Researcher: The target is the DUF3558 domain-containing protein from Antrihabitans stalagmiti: MGGASVQESAAAATQFGAFYGECGSIDTAAVVQITGYSGLELVANNGIKCRWETPTGSPYVMFTWFRGSPFEREREVAIRSGKIVEDIEIDGHRAFTSAADGICQVGIADGADFIHWLVRTDTTGVAAASCDTAIGLGERTIGA

The starting antibody Fv, with heavy (HC) and light (LC) chains each numbered sequentially, is: VH: QVQLQQSGPDVVRPGVSVKISCKGSGYTFTSRAMHWVKQSHAKSLEWIGVIYPNSGETKYNQKFKGKAAITVDKSSSTAYLELARLTSEDSAIYYCASMSGAHDVHYWGQGTSVTVSS VL: DIVLTQSPATLSVTPGDSVSLSCRASQTIYNRLHWYQQKSHESPRLLIKYANRLESGIPSRFSGSGSGTDFTLSINSVETEDFGMYFCQQSYTTTYTFGAGTKLELK

This is the structural model for those sequences.
């Protein structure tokens, strides 16, 4: 039905950002290199949502690509939930970090898409953990 | 070292346009958004808008829509602010600024004075 | 638009005094409030980001507090190089806004 309207449907590639490939074109070796977490194995992968974890389940790393999810809404949700949110830019793309309870998340805008990385450390209760590893994953994804 | 170098002062007559430049050096120009800020003689600061150099996307303070145009030339690592149909109310100091970025501190240009004189 | 109201407009002090500058937002901006210093004939300089995070290289006599709508910049034992204008700025919305400033001057 949408084809006759010639509208830029949400599924049309020209409405969304670039397709970054499976798991943002980031393989397990790169995740280990960037995070420093040895023993991570890819345990879930549908191409746009990928999870790496150790055999015990922690630490873990997640990639999610949200097509059609507005950056401003995701940023506002993070701010209103009381997390530590900083506005940043990654390779000229608008981005933010969101940190709480040993987890750091990076959200990145690319057109109508929202690219998301989450890094959970194996140290519970370390709320002030640096977001540098999640930022590095975002940089690898966007700069690829 | 990161540096934002702005063009020199302009004294212009009402009704014309002026184009202010801001050259960034010491960093990857396209990795940071460029903001423009007006400071009037009352010392107040007003955010004009921002450009994201990689995509060319801009956002403007509603007050400056139709007055200001922000552009970038990536090959020369230079951002521009063009002000149209100048009046005496446009007389101010205009700053470019990098106000966010991964792993970065904030940087401001030295300011460009625009004086609209009849 | 989010209006930021700074008070007082002018503070006249003697070096060594401790002072507090106020910034009030017209709606909650959570912790998205930043403080700048501008000395005569200089560009603004970021002092504090996200209400209470001191920028690298800024003396520890500067501190920030508050959240929501009410924010404070404190200077413990003012030094002569601290005289100048102080502005607050919000980044909660895409359209950044600034307060009108507080002038810190020698009594």

Modeller: All structures and binding effects here are computed predictions, not experimental measurements.

Researcher: HC H103, in CDR-H3, rests against target I135. If we make H103Y, do we lose affinity?

Modeller: Yes, predicted affinity falls, and no reliable pose emerges. The larger ring may fit poorly there.

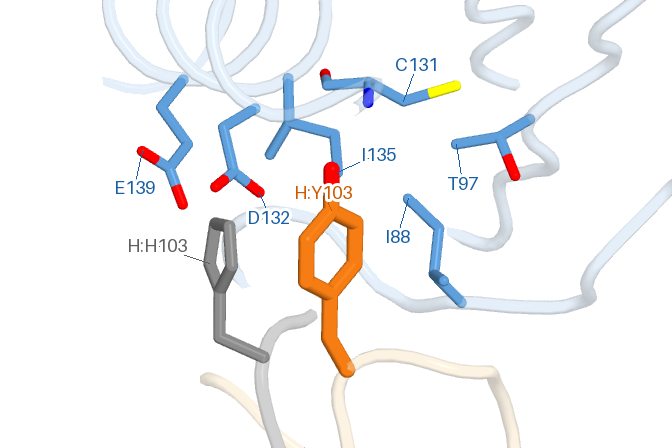
HC H103Y near target I88, I135 and E139, with the old side chain gray, the new one orange and the target blue. These views use one predicted model apiece and draw its polar contacts as dashes; the text follows the consensus of the predictions, so the two can differ.

Researcher: LC Y92, in CDR-L3, meets a target helix, hydrogen-bonding to E76, packing on I79 and bonding to R75 through its own backbone. Would one anticipate weaker binding from Y92K?

Modeller: Yes, much weaker binding is anticipated, with no dependable pose. Lysine probably cannot replace the ring's packing, and brings positive charge near target arginines.

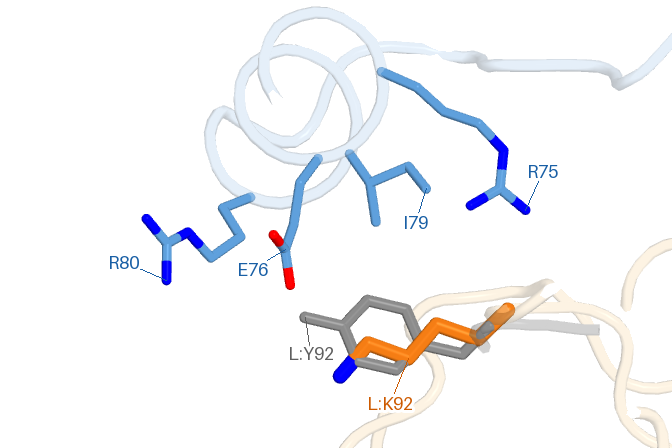
LC Y92K beside target R75, E76, I79 and R80.

Researcher: HC S100 hydrogen-bonds to target E89. LC R32 touches target I79, bonds to the V85 backbone and pairs with D87, but sits near positive R75. Is HC S100T/LC R32Q a downgrade?

Modeller: No, a predicted upgrade, and it becomes the running best. HC T100 packs on target D87 and LC Q32 keeps I79, though the old polar contacts go, as does a backbone bond from HC T30 to target G92. Relieved repulsion or added packing could explain it, but neither replacement is isolated.

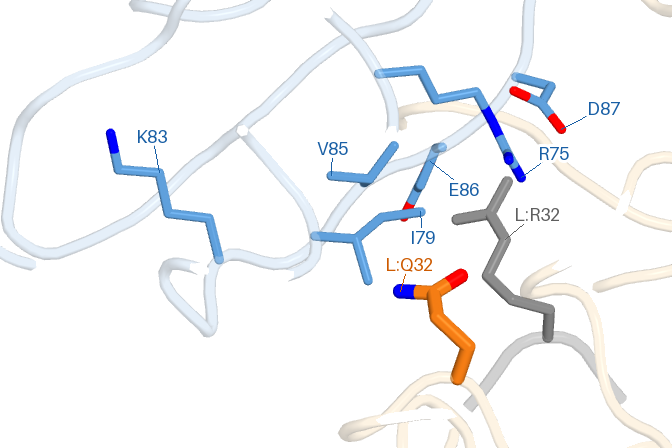
LC R32Q among target R75, I79, V85 and D87.

Researcher: LC Y92 now also packs on target E76. Does Y92N cost affinity?

Modeller: Yes, predicted affinity falls sharply, and the pose is uncertain. Asparagine can hydrogen-bond, but seems too short to cover the helix.

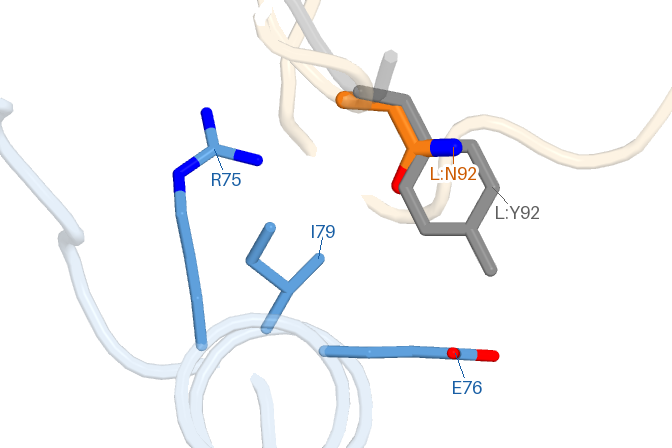
LC Y92N beside target R75, E76 and I79.

Researcher: HC Y52, in CDR-H2, lies against target E89 and R94, and LC Y92 against E76 and I79. Should we expect HC Y52K/LC Y92F to bind less well?

Modeller: Yes, far weaker binding is expected, without a convincing pose. Lysine may repel target R94, and phenylalanine lacks the hydroxyl for bonding to E76. Either could be responsible.

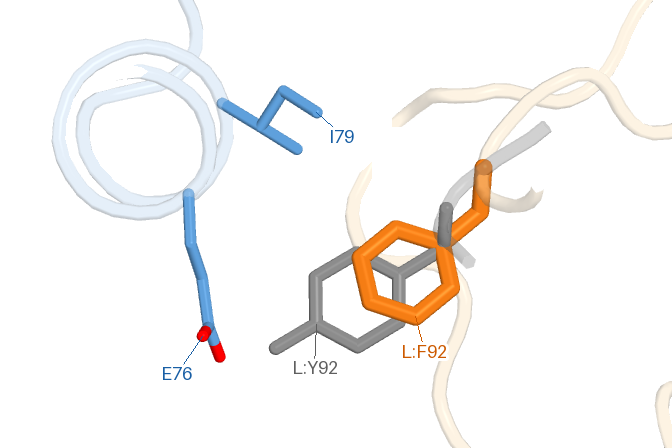
LC Y92F beside target E76 and I79.

Researcher: LC R53, in CDR-L2, only grazes target I84. Should R53P be considered a downgrade?

Modeller: Yes, a large predicted downgrade, with no settled pose. That faint contact doesn't explain it; lost charge or a distorted loop might.

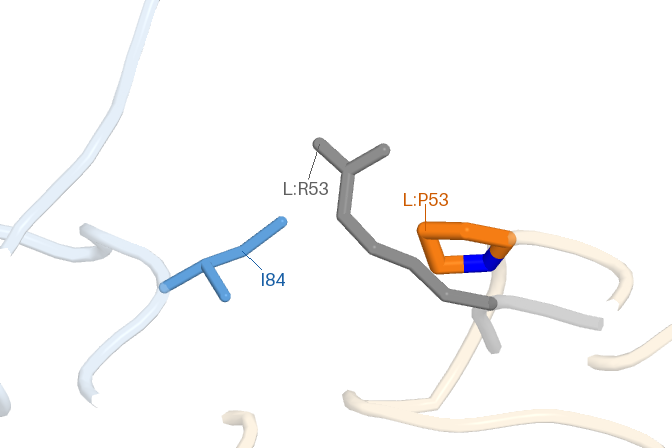
LC R53P near target I84.

Researcher: If we make LC Y92A, removing the ring that covers target E76 and I79, do we lose affinity?

Modeller: Yes, modelled affinity falls. Alanine merely brushes target R75, suggesting that the tyrosine side chain holds this contact together.

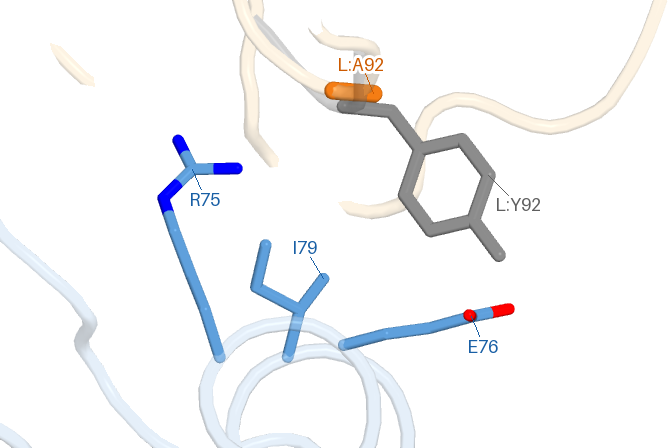
LC Y92A beside target R75, E76 and I79.

Researcher: HC E57, in CDR-H2, hardly reaches target R94. Would one anticipate weaker binding from E57L?

Modeller: No, comparable binding is anticipated, so the running best stands. Leucine makes no lasting contact, although HC S31 gains a backbone bond to target G92 and HC T100 packs on E89. The position appears peripheral.

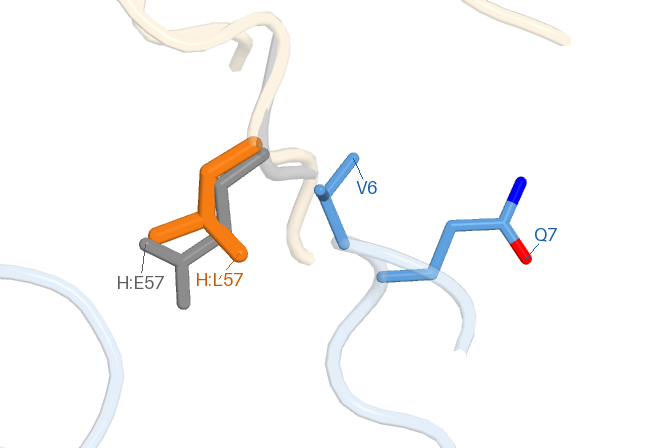
HC E57L with target V6 and Q7.

Researcher: Is LC R53F a downgrade, swapping the arginine that skims target I84 for an aromatic ring?

Modeller: Yes, a severe one in the predictions, with no trustworthy pose. Since both proline and phenylalanine do badly, the arginine's charge may matter, perhaps because the nearby target strand is acidic.

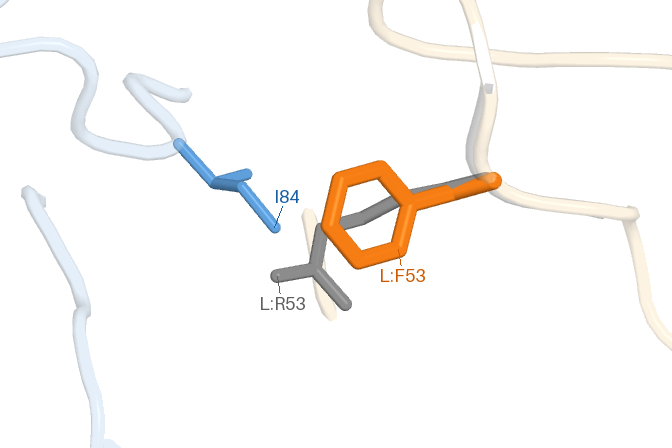
LC R53F near target I84.

Researcher: HC G101, in CDR-H3, lightly touches target E86. If we make G101P, does affinity drop?

Modeller: No, predicted affinity rises greatly, and this becomes the running best. Proline only grazes target D87, but neighbouring HC T100 gains packing on I88 and E89. Proline restricts the backbone, so it plausibly holds the loop against that strand.

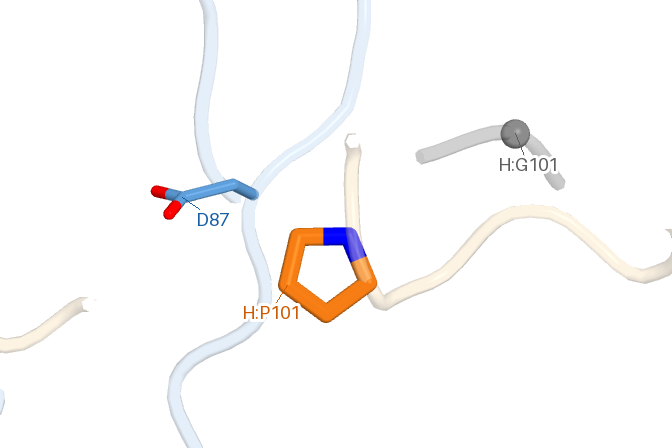
HC G101P beside target D87.

Researcher: Would HC Y52V bind less well, with valine replacing the ring on target E89 and R94?

Modeller: Yes, much weaker binding is anticipated, and no clear pose forms. Valine is hydrophobic but probably too short to span those long side chains.

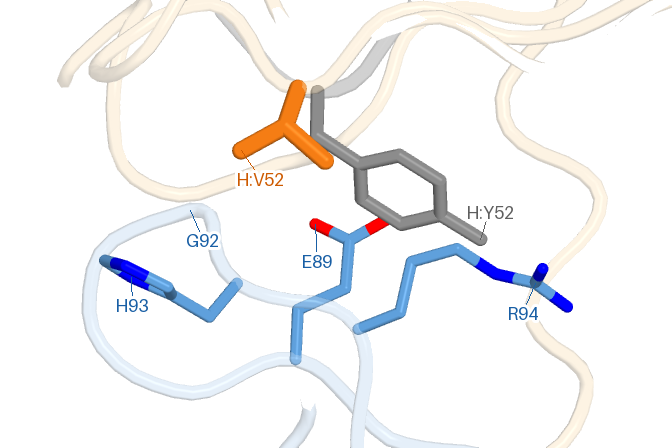
HC Y52V near target E89, G92, H93 and R94.

Researcher: Is HC Y52S/LC Y92G a downgrade? It removes the ring on target E89 and R94 and the ring on E76 and I79.

Modeller: Yes, a steep predicted downgrade, with the pose unresolved. Lost packing at both sites is the likely cause, though their shares cannot be separated.

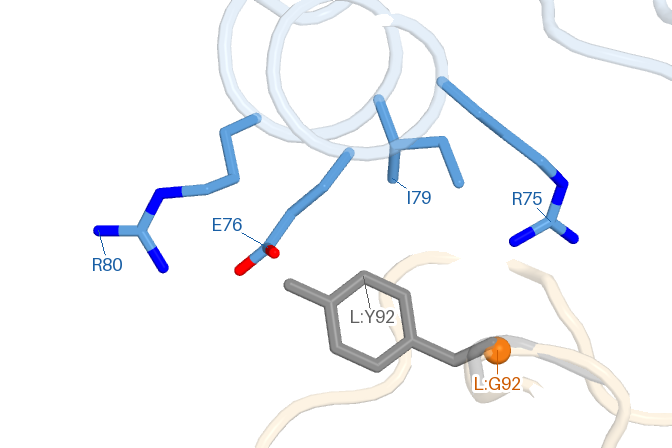
LC Y92G beside target R75, E76, I79 and R80.

Researcher: HC A102 packs on target E86, while LC Y92 bonds to R75 and E76 and covers I79. Do we lose affinity with HC A102Y/LC Y92H?

Modeller: Yes, computed affinity falls heavily. HC Y102 packs on target I88 and I135 instead, and LC H92 retains R75 and I79 but loses E76. That loss may matter, or the bulkier CDR-H3 may sit badly.

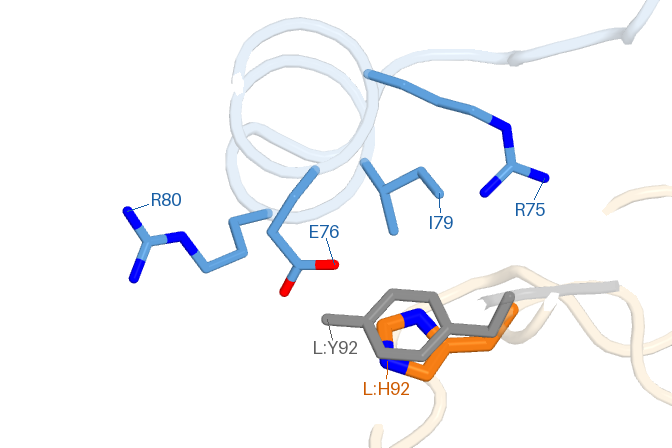
LC Y92H beside target R75, E76, I79 and R80.

Researcher: LC T94, in CDR-L3, just brushes target E72 and R94. Would one anticipate weaker binding from T94N?

Modeller: No, similar binding is anticipated, and the running best is unchanged. Asparagine packs on target E72, so this edge apparently accepts either small polar residue.

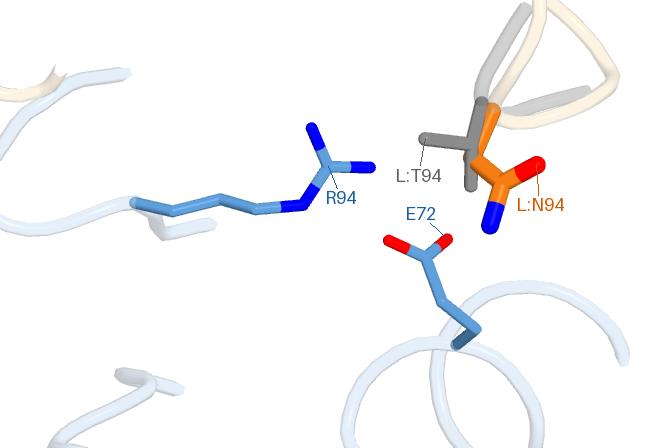
LC T94N near target E72 and R94.

Researcher: HC N54, in CDR-H2, meets a target loop, hydrogen-bonding to D91 and its backbone and packing on G92. Should N54G be considered a downgrade?

Modeller: No, a predicted upgrade, and we carry it forward. The D91 bonds give way to a backbone-to-backbone bond with target G92. Glycine's small size and flexibility may let the loops approach more closely.

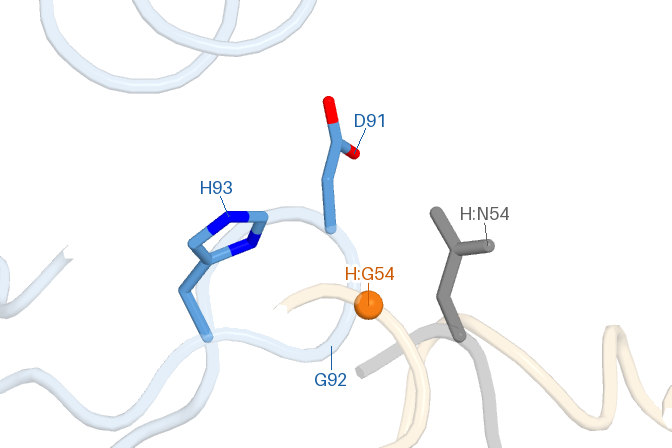
HC N54G beside target D91, G92 and H93.

Researcher: HC Y52 still packs on target E89 and R94, and LC Y92 now bonds to R80 as well as R75 and E76. Does HC Y52Q/LC Y92Q cost affinity?

Modeller: Yes, predicted affinity drops steeply, leaving no credible pose. Glutamine offers hydrogen bonds but lacks the flat surface that one or both sites seem to need.

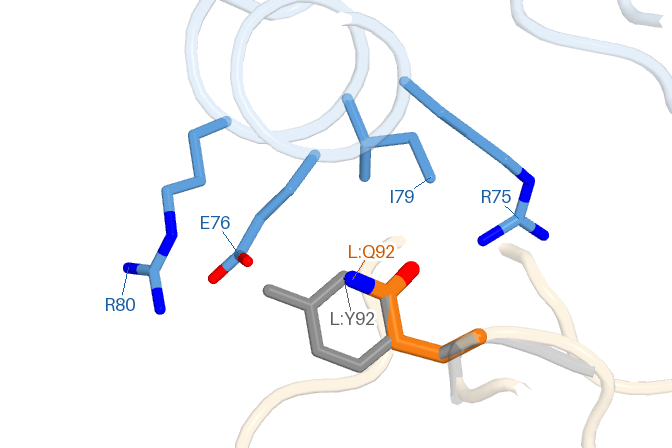
LC Y92Q beside target R75, E76, I79 and R80.

Researcher: HC S31, in CDR-H1, bonds backbone to backbone with target G92, and HC V105 has no stable contact. Would HC S31R/V105R bind less well?

Modeller: No, comparable binding is anticipated, so neither is adopted. HC R31 keeps the backbone bond and adds a salt bridge to target E139, while HC R105 makes no steady contact. An exposed salt bridge may barely repay the water it displaces.

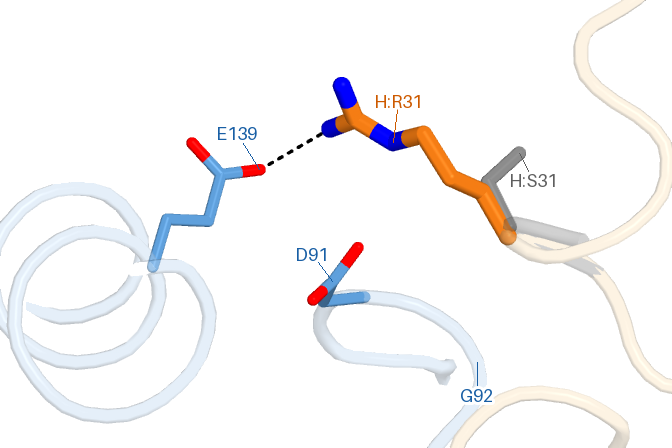
HC S31R near target D91, G92 and E139.

Researcher: Which design comes out best overall?

Modeller: It carries HC N54G/S100T/G101P and LC R32Q, and is predicted to bind far better than the start, with a confident interface. Its sequence is: VH: QVQLQQSGPDVVRPGVSVKISCKGSGYTFTSRAMHWVKQSHAKSLEWIGVIYPGSGETKYNQKFKGKAAITVDKSSSTAYLELARLTSEDSAIYYCASMTPAHDVHYWGQGTSVTVSS VL: DIVLTQSPATLSVTPGDSVSLSCRASQTIYNQLHWYQQKSHESPRLLIKYANRLESGIPSRFSGSGSGTDFTLSINSVETEDFGMYFCQQSYTTTYTFGAGTKLELK

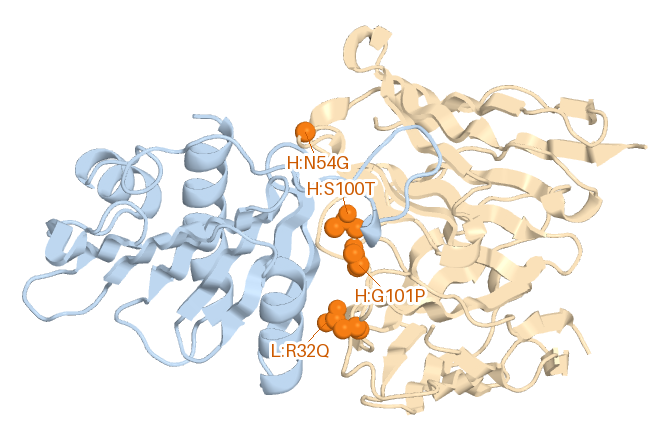
The final complex, with the target pale blue, the binder pale orange and the changed side chains as orange spheres.

Researcher: What does this target want from a binder?

Modeller: On the target helix, the predictions favor tyrosine at LC 92, packing on E76 and I79 and bonding to R75, E76 and R80. LC Y30 adds packing on I79 and R80, and neutral LC Q32 ends up bonding to R75 and the V85 backbone.

Along the acidic target strand, they favor HC T100 against D87, I88 and E89, with a rigid proline next door. LC Y50 packs on target E86, and LC R53 forms a salt bridge with it in the final model, which may explain that arginine's sensitivity. HC 52 favors tyrosine across target E89 and R94, while glycine at HC 54 joins HC S31 and S55 in backbone bonds to target G92.

The predictions argue against shrinking HC Y52 or LC Y92, giving up LC R53, or putting tyrosine at HC 103. The replacements tried at HC 31, 57 and 105 and LC 94 bring no clear predicted gain.